Mutating an antibody Fv against a Cyanovirin-N domain protein

The target was a Cyanovirin-N domain-containing protein from Sphingomonadales. The site was made up mostly of loops, with a few strand residues alongside.

Target sequence: MILSATGTVAQDRDRDDGYYGGMDLHLVCYGEGEKPNVQTVPIFHWSRRHHEFDTDYATVMSRRQFDSIVQIDIHGDEGHIWLPKKLIPPIHSGGQDGWWELHDLQVGYSEIHAKYRLNGLNKPKVKINRQTGHISVDGIEDFRGTCEEHNSGEQRRF

Starting Fv: VH: QVQLVQSGAEVKKPGASVKVSCKASGYTFTDYYIHWVRQAPGQGLEWMGYIQLNDGITSYHQNFKDRVTMTRDTSISTAYMELSRLRSDDTAVYYCARESITAFEQGGMDIWGQGTTVTVSS VL: DIVMSQSPSSLSASVGDRVTITCKSSQSLYNDFVERNLLAWYQQKPGKSPKLLIYWASTRASGVPDRFSGSGSGTDFTLTISSLQPEDFATYYCQQSSDGYTFGQGTKLEIK

Folding the sequences together gives this model.
């Protein structure tokens, strides 16, 4: 979302504390997810005792990117994030039909901040820039993208 | 020296409750969750539920959700399973087992307790 | 619940034999998040707790002899013991963790 220079300047100086609630937003965010990728590879070493190569295995960690979407739904002081299956771990608690409750929701002049919880160790943080539409989700898995408001006929981002 | 040690055998009457303990040692307790699995005499393994040890969140199998409560006390590295309104067909060996809860280390139930025999008879 | 069916229910074999146990699930066990088949194999000897053998369908757990191997994907999985040893007398269980947790009914392996 882009605010006008007059309105933004007057409010932005003293109001970037994230206290706003009571708004309705429905965002669709397109971007890329990123998650750890684990591979086991063979390692060969010479055995002096047996005069042959022995095979051992090593674990290699990397990160894998994939195209994805998320949705953000804010009604008043409550919010939810929709996640595709690729962003939902097999062990999880809460959630309904891909929707997870947002906690610590703060809707500021320039940024929206929130958290959600997939399980005891996977608690991603959400940050949305209201001027650019940029979203980041940081957890064990990550997501980066750009959000658009789900409204017909609207001219502002959100 | 990673181990799970369970409380001793119990004999109960129908309608009673039983609470089995599972004490962990040799590893960081809260990096795992604890499953409870039972085995009736001559039968296979039956999954009952798990508890995430860092925050106490539980997931119960539908067959037990109305009668089972899983808890933990992180100060003594101990998990508990309580089964209420016992019936004779609850006679079984009850196991606790750990599993890593990170999204990329779900490598099965790698350490099991020794089992606790619970006998339900009138 | 995902139903897990093992085959055979029991078998007898001699030391040195190659043994194959199969496990079939009512739904795919492939998980998009971890990009693995969430299938494990356990060994249980009489009077003892189960022991993890294989996880993620084909990854051998620490300390498990290399004669044990797992294979398969989706709904069809196999545990293979390449050269049966006397200590392999046990009951073997598969277990899914794709949607809740479900064990197969078990396969009892008797050594002749």
């Amino acid at each position: 979302m882009i605010l006008s220079a007059t309105g933004t300047v007057a409010q932005d100086r003293d109001r970037d504390d994230g206290y706003y609630g009571g708004m309705d937003l429905h965002l669709v965010c397109y971007g890329e997810g990123e998650k750890p990728n684990v591979q086991t590879v063979p390692i060969f070493h010479w055995s002096r005792r047996h005069h042959e190569f022995d095979t051992d295995y090593a674990t290699v960690m990397s990160r894998r990117q994939f195209d994805s979407i998320v949705q953000i739904d804010i009604h008043g002081d409550e919010g939810h994030i929709w996640l595709p299956k690729k962003l939902i771990p097999p062990i999880h608690s809460g959630g309904q039909d891909g929707w997870w409750e947002l906690h610590d929701l703060q809707v500021g002049y320039s940024e929206i901040h929130a958290k959600y919880r997939l399980n005891g160790l996977n608690k991603p943080k959400v940050k949305i820039n209201r001027q650019t539409g940029h979203i980041s989700v940081d957890g064990i898995e990550d997501f980066r993208g750009t959000c658009e408001e789900h409204n017909s006929g609207e001219q502002r981002r959100f | 020296q990673v181990q799970l040690v369970q409380s001793g055998a119990e004999v109960k009457k129908p309608g009673a409750s039983v609470k089995v303990s599972c004490k962990a040692s040799g590893y960081t307790f809260t990096d795992y969750y604890i499953h409870w699995v039972r085995q009736a005499p001559g039968q296979g393994l039956e999954w009952m539920g798990y508890i995430q040890l860092n925050d106490g969140i539980t997931s119960y199998h539908q067959n037990f959700k109305d009668r089972v409560t899983m808890t933990r006390d992180t100060s003594i590295s101990t998990a508990y399973m309580e089964l209420s309104r016992l019936r004779s067909d609850d006679t079984a060996v009850y196991y606790c087992a750990r599993e890593s809860i990170t999204a990329f280390e779900q490598g099965g139930m790698d350490i099991w307790g020794q089992g606790t025999t619970v006998t339900v008879s009138s | 619940d995902i139903v897990m069916s093992q085959s055979p229910s029991s078998l007898s074999a001699s030391v040195g034999d190659r043994v194959t146990i199969t496990c079939k699930s009512s739904q795919s066990l492939y998980n998009d998040f971890v990009e693995r088949n969430l299938l494990a194999w356990y060994q249980q000897k009489p009077g003892k707790s189960p022991k993890l053998l294989i996880y993620w369908a084909s990854t051998r757990a620490s300390g498990v002899p290399d004669r044990f191997s797992g294979s398969g994907s989706g709904t069809d999985f196999t545990l293979t013991i390449s050269s049966l040893q006397p200590e392999d007398f046990a009951t073997y269980y598969c277990q899914q963790s794709s949607d809740g947790y479900t064990f197969g009914q078990g396969t009892k392996l008797e050594i002749k």

Everything below, structures and outcomes alike, was predicted by a model and never measured, so real binding may differ. Numbering runs sequentially along each chain and follows no antibody scheme. Binder residues are marked VH or VL, and all others belong to the target. Each round was compared with the parent, the best design up to that point.

Round 1 changed VH Ile101 to Leu in CDR-H3 and VL Arg36 to Met in CDR-L1, and the variant was predicted to bind more tightly. The isoleucine had rested against Leu121, while the differently branched leucine also reached Asn119. The methionine settled against Val38, which the arginine had only grazed, and VL Arg60 gained a salt bridge to Asp56. Better packing is a plausible reason at either position, but their contributions could not be separated. Both mutations were carried forward.

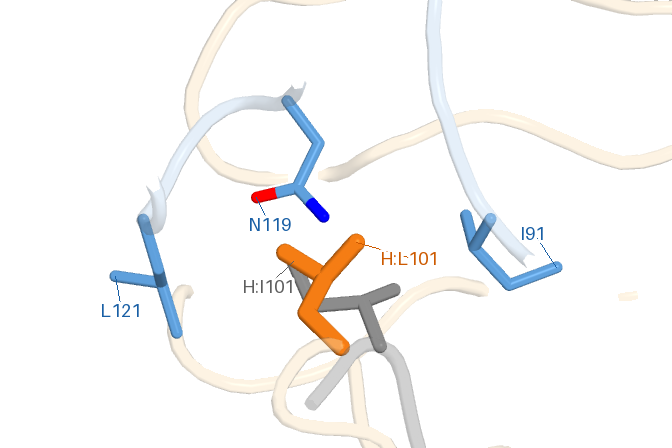
VH Ile101 to Leu near Ile91, Asn119 and Leu121, with the old side chain gray, the new one orange and target residues blue. Each close-up shows one of several predicted models, with close polar atoms joined by dashes; the text goes by what most predictions agree on, which may be fewer bonds.

Round 2 took VL Phe33 to Trp in CDR-L1, leaving predicted binding about the same. The phenylalanine lay against Leu87 through Pro90 and Glu141. The larger ring kept that loop and added Pro36, Lys86 and Ile140, but left Glu141. Meanwhile VH Phe104 lost Ile140 and VL Asp32 lost its backbone hydrogen bond to Lys35, so gains and losses may have cancelled. The parent stayed.

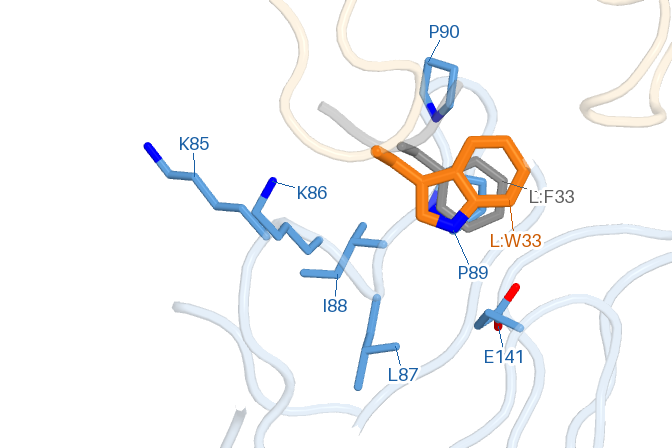
VL Phe33 to Trp beside Lys85 through Pro90 and Glu141.

In round 3, VH Asn54 to Met in CDR-H2 came with VL Leu38 to Val in CDR-L1, and the modelled interface deteriorated. Methionine touched Gly120 just as asparagine had. The shorter valine gave up the leucine's contact with Pro90, and VL Asn31 lost that proline too. Thinner packing around Pro90 is the likely cost, though neither mutation was tested alone. Both were dropped.

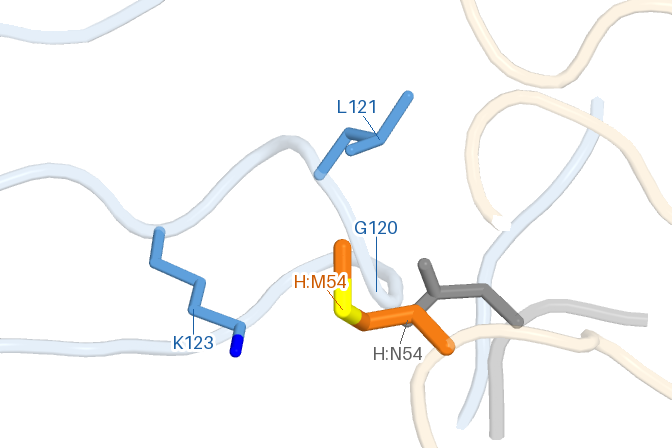
VH Asn54 to Met near Gly120, Leu121 and Lys123.

Round 4, VL Phe33 to Tyr, was predicted to strengthen binding. The residue kept its backbone hydrogen bond to Lys35 and its place along Leu87 through Pro90, while adding contact with Lys86 and a hydrogen bond to Glu141. The same neighbouring contacts were lost as with tryptophan, which suggests that the hydroxyl's bond to the carboxylate mattered more than extra ring surface. This variant became the parent.

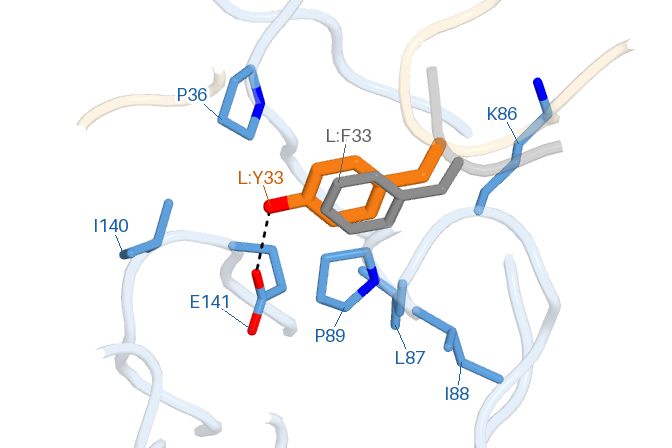
VL Phe33 to Tyr among Pro36, Lys86 through Pro89, Ile140 and Glu141.

Round 5 changed VH Ala103 to Ile in CDR-H3, with no clear effect on predicted binding. The alanine had no consistent partner in this parent, whereas isoleucine reached Pro90 and Ile91. VH Leu101 picked up Asn119, but VH Asn54 slipped off Leu121 and VL Tyr33 off Lys86. The added bulk seemed only to redistribute the packing, and alanine was retained.

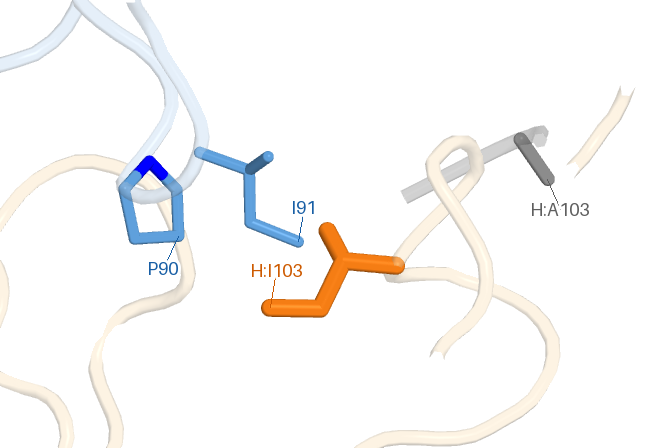
VH Ala103 to Ile beside Pro90 and Ile91, with the old binder laid onto the new pose.

Round 6 combined VH Phe104 to Arg with VH Gln106 to Tyr, both in CDR-H3, and this Fv was predicted to bind more weakly. The phenylalanine had covered Pro36, Asn37, Val38 and Met61 on the strands, and arginine held only Pro36 and Met61. The tyrosine kept the glutamine's contacts with Pro90 and Ile91 and added Pro89. A charge on a largely nonpolar patch may have been costly, but the bulky tyrosine could also have contributed. Neither was kept.

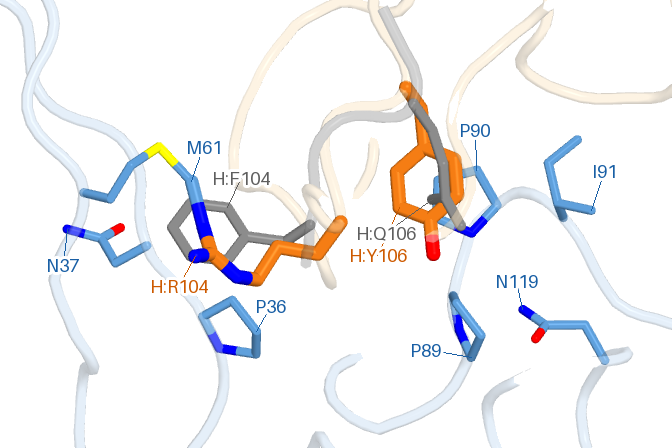
VH Phe104 to Arg and VH Gln106 to Tyr near Pro36, Asn37, Met61 and Pro89 through Ile91.

With VL Asn31 to Asp in round 7, the modelled interface held level. Both of these similarly shaped side chains leaned on Pro90 from CDR-L1, and the new charge found no partner, which may be why it brought no benefit. The parent was unchanged.

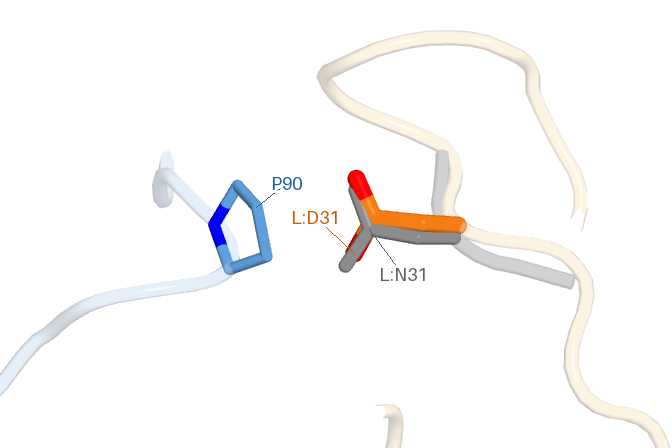
VL Asn31 to Asp next to Pro90.

Round 8 took VH Gln106 to Arg, which was predicted to weaken binding. The glutamine had sat against Pro90 and Ile91, while arginine made no lasting contact with the target. That nonpolar stretch probably offered little to a long, charged side chain. VL Asp32 regained its backbone bond to Lys35, but VH Asn54 lost Leu121, and the mutation was discarded.

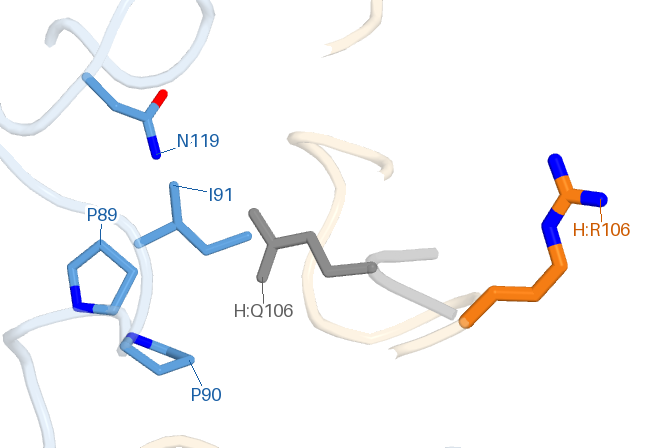
VH Gln106 to Arg near Pro89, Pro90, Ile91 and Asn119.

Round 9 changed VH Phe104 to Leu, and the variant was predicted to bind about as well as the parent, which stayed. Leucine held on to Met61 but let go of Pro36, Asn37 and Val38. The ring's wider coverage was apparently dispensable, so lost packing at this position is an unlikely explanation for round 6 on its own.

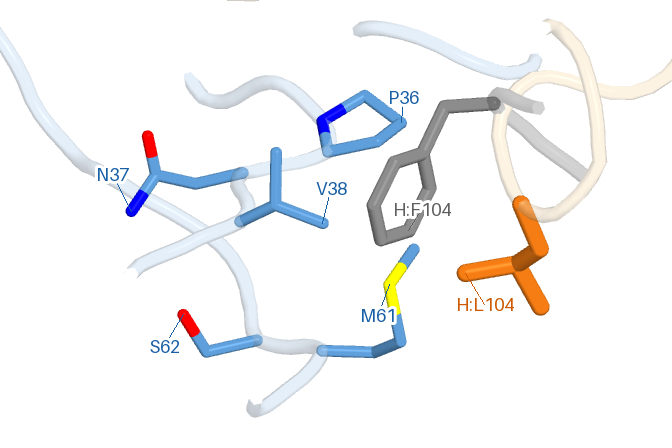
VH Phe104 to Leu near Pro36 through Val38, Met61 and Ser62.

In round 10, VH Gln52 to Asp in CDR-H2 was predicted to strengthen binding greatly. The glutamine had touched Asn119 and hydrogen bonded to the backbone of Gly120. Aspartate kept the Gly120 bond and formed a salt bridge with Arg117. VH Leu101 now met Asn119 through both packing and a backbone hydrogen bond, and VH Asp31 reached Leu121. The shorter, acidic side chain probably both matched the arginine's charge and let neighbouring loops sit closer. This became the new parent.

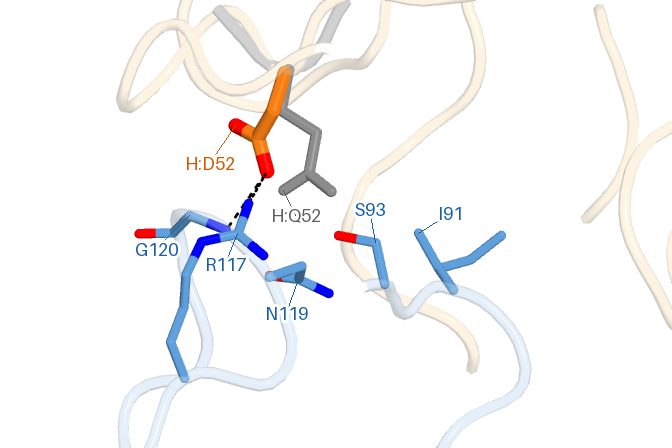
VH Gln52 to Asp among Ile91, Ser93, Arg117, Asn119 and Gly120.

Round 11 changed VL Leu38 to Trp, and the modelled interface deteriorated. Tryptophan kept the leucine's contact with Pro90 and added Ile91, while VH Asn54 lost Leu121. These contacts do not readily explain the result. Taken with the valine in round 3, it hints at a space suited to a medium-sized side chain. Leucine stayed.

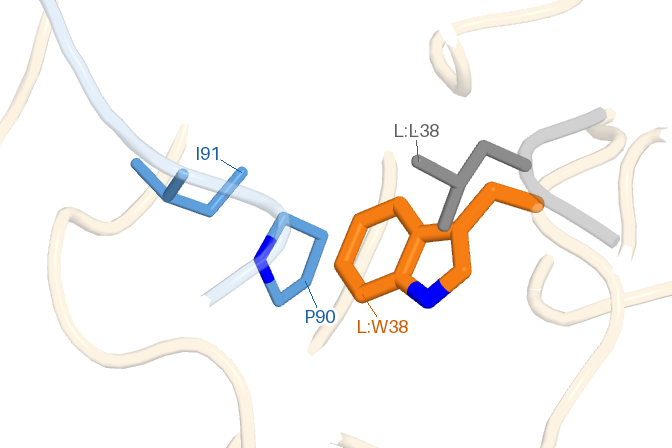
VL Leu38 to Trp beside Pro90 and Ile91.

Round 12, VH Thr30 to Tyr in CDR-H1, made little difference to predicted binding. The threonine only brushed Leu121, and the tyrosine found no stable partner. The position seemed too peripheral for a larger side chain to help, and the mutation was not kept.

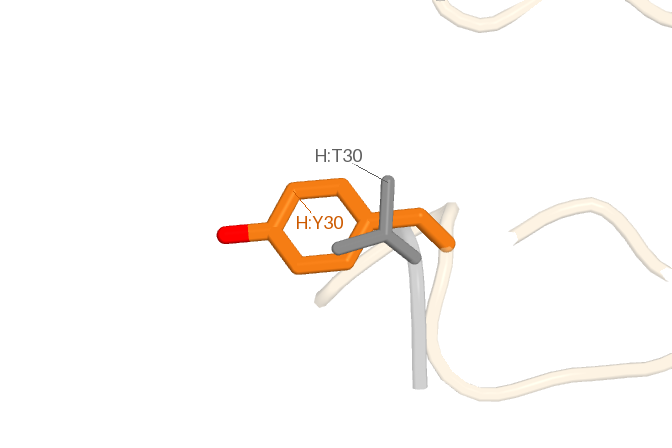
VH Thr30 to Tyr, with no target residue close enough to be drawn.

Round 13 paired VH Asp55 to Tyr in CDR-H2 with VH Leu101 to Thr, giving a variant predicted to bind much more weakly. The tyrosine spread over Arg117, Asn119, Gly120 and Lys123, but the aspartate's salt bridge to Arg117 was gone, as was the one from VH Asp52. The threonine kept the backbone bond to Asn119 while trading the leucine's packing against Asn119 and Leu121 for Ile91. New hydrogen bonds to Ser93 did not make up the difference. Leaving Arg117 without its acidic partners probably hurt, although the smaller, polar threonine may share the blame. The parent was retained.

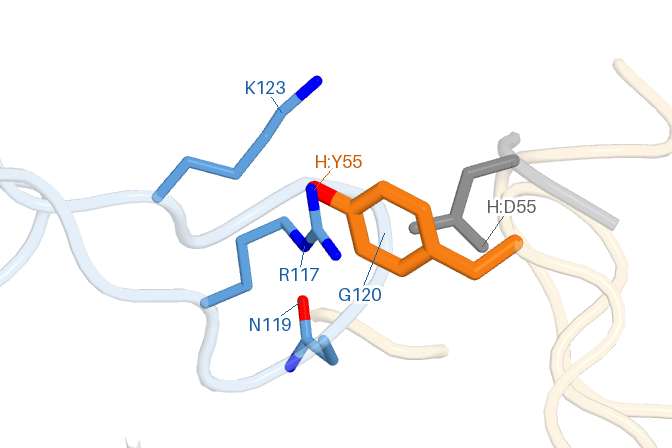
VH Asp55 to Tyr near Arg117, Asn119, Gly120 and Lys123.

Round 14 changed VH Asp52 to Thr and VH Asn54 to Ser, and the modelled interface deteriorated sharply. Threonine lost both the salt bridge to Arg117 and the bond to Gly120, and merely grazed Ile91. Serine hardly reached Gly120, where asparagine had rested against both Gly120 and Leu121. The Fv shifted on the target, with VH Ile57 leaving Arg117 and VH Leu101 losing its backbone bond to Asn119. This suggests that CDR-H2 helped anchor the pose, though the two mutations could not be weighed separately. Both were dropped.

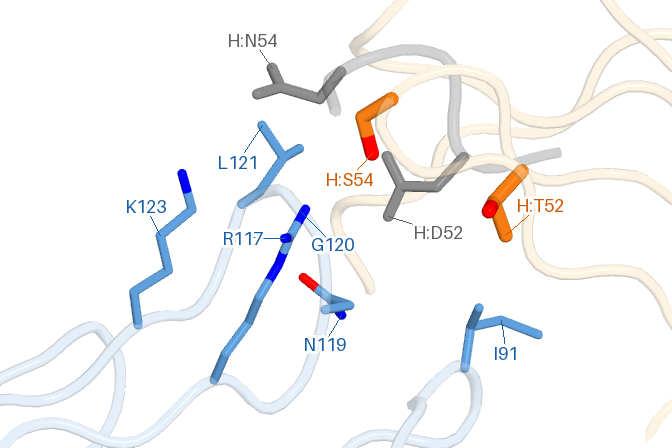
VH Asp52 to Thr and VH Asn54 to Ser near Ile91, Arg117 and Asn119 through Leu121.

Round 15 took VH Asp31 to Ala in CDR-H1, and predicted binding was essentially unchanged. The aspartate had lain against Leu121, which alanine only skimmed. That contact involved no charge pairing and apparently contributed little. The parent stayed.

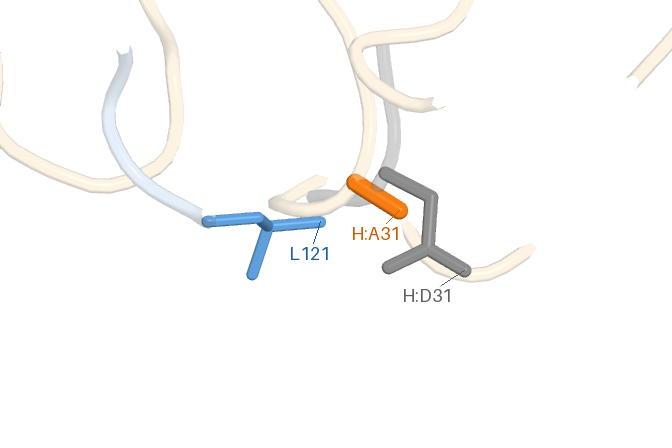
VH Asp31 to Ala beside Leu121.

The best design overall came from round 10 and was predicted to bind far more tightly than the start, with a confidently modelled interface. It carried VH Gln52 to Asp, VH Ile101 to Leu, VL Phe33 to Tyr and VL Arg36 to Met.

Final Fv: VH: QVQLVQSGAEVKKPGASVKVSCKASGYTFTDYYIHWVRQAPGQGLEWMGYIDLNDGITSYHQNFKDRVTMTRDTSISTAYMELSRLRSDDTAVYYCARESLTAFEQGGMDIWGQGTTVTVSS VL: DIVMSQSPSSLSASVGDRVTITCKSSQSLYNDYVEMNLLAWYQQKPGKSPKLLIYWASTRASGVPDRFSGSGSGTDFTLTISSLQPEDFATYYCQQSSDGYTFGQGTKLEIK

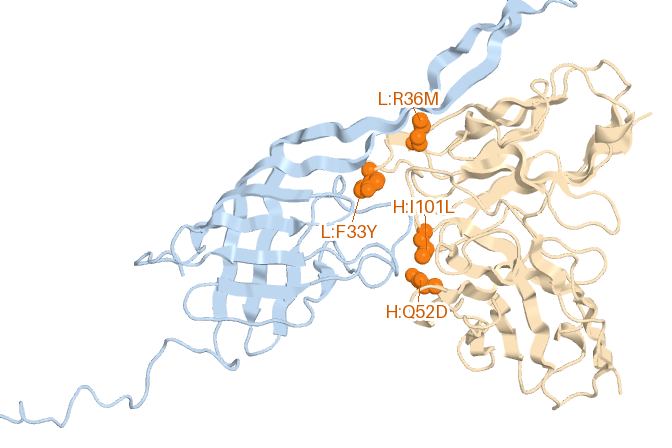
The final complex, with the target pale blue, the binder pale orange and side chains that differ from the start as orange spheres.

Against this target, the predictions favored short acidic side chains at VH 52 and VH 55 to pair with Arg117, supported by VH Asn54 and VH Leu101 along Asn119 through Leu121. At VL 33 they favored tyrosine, which could both lie along Leu87 through Pro90 and hydrogen bond to Glu141. Nearby, VL Leu38 rested on Pro90, and VL Glu35, which was never varied, paired with Lys35 and Arg64. The evidence for VL Met36 came only together with VH Leu101, and VH 104 accepted either phenylalanine or leucine.

The predictions argued against arginine at VH 106 and tryptophan at VL 38. From paired mutations, they also cautioned against removing the acids facing Arg117, shrinking VL 38 or putting a positive charge at VH 104. Extra bulk alone brought no predicted gain at VH 30, VH 103 or VL 33, whereas the single mutations that helped each gave a charged target residue a matching partner.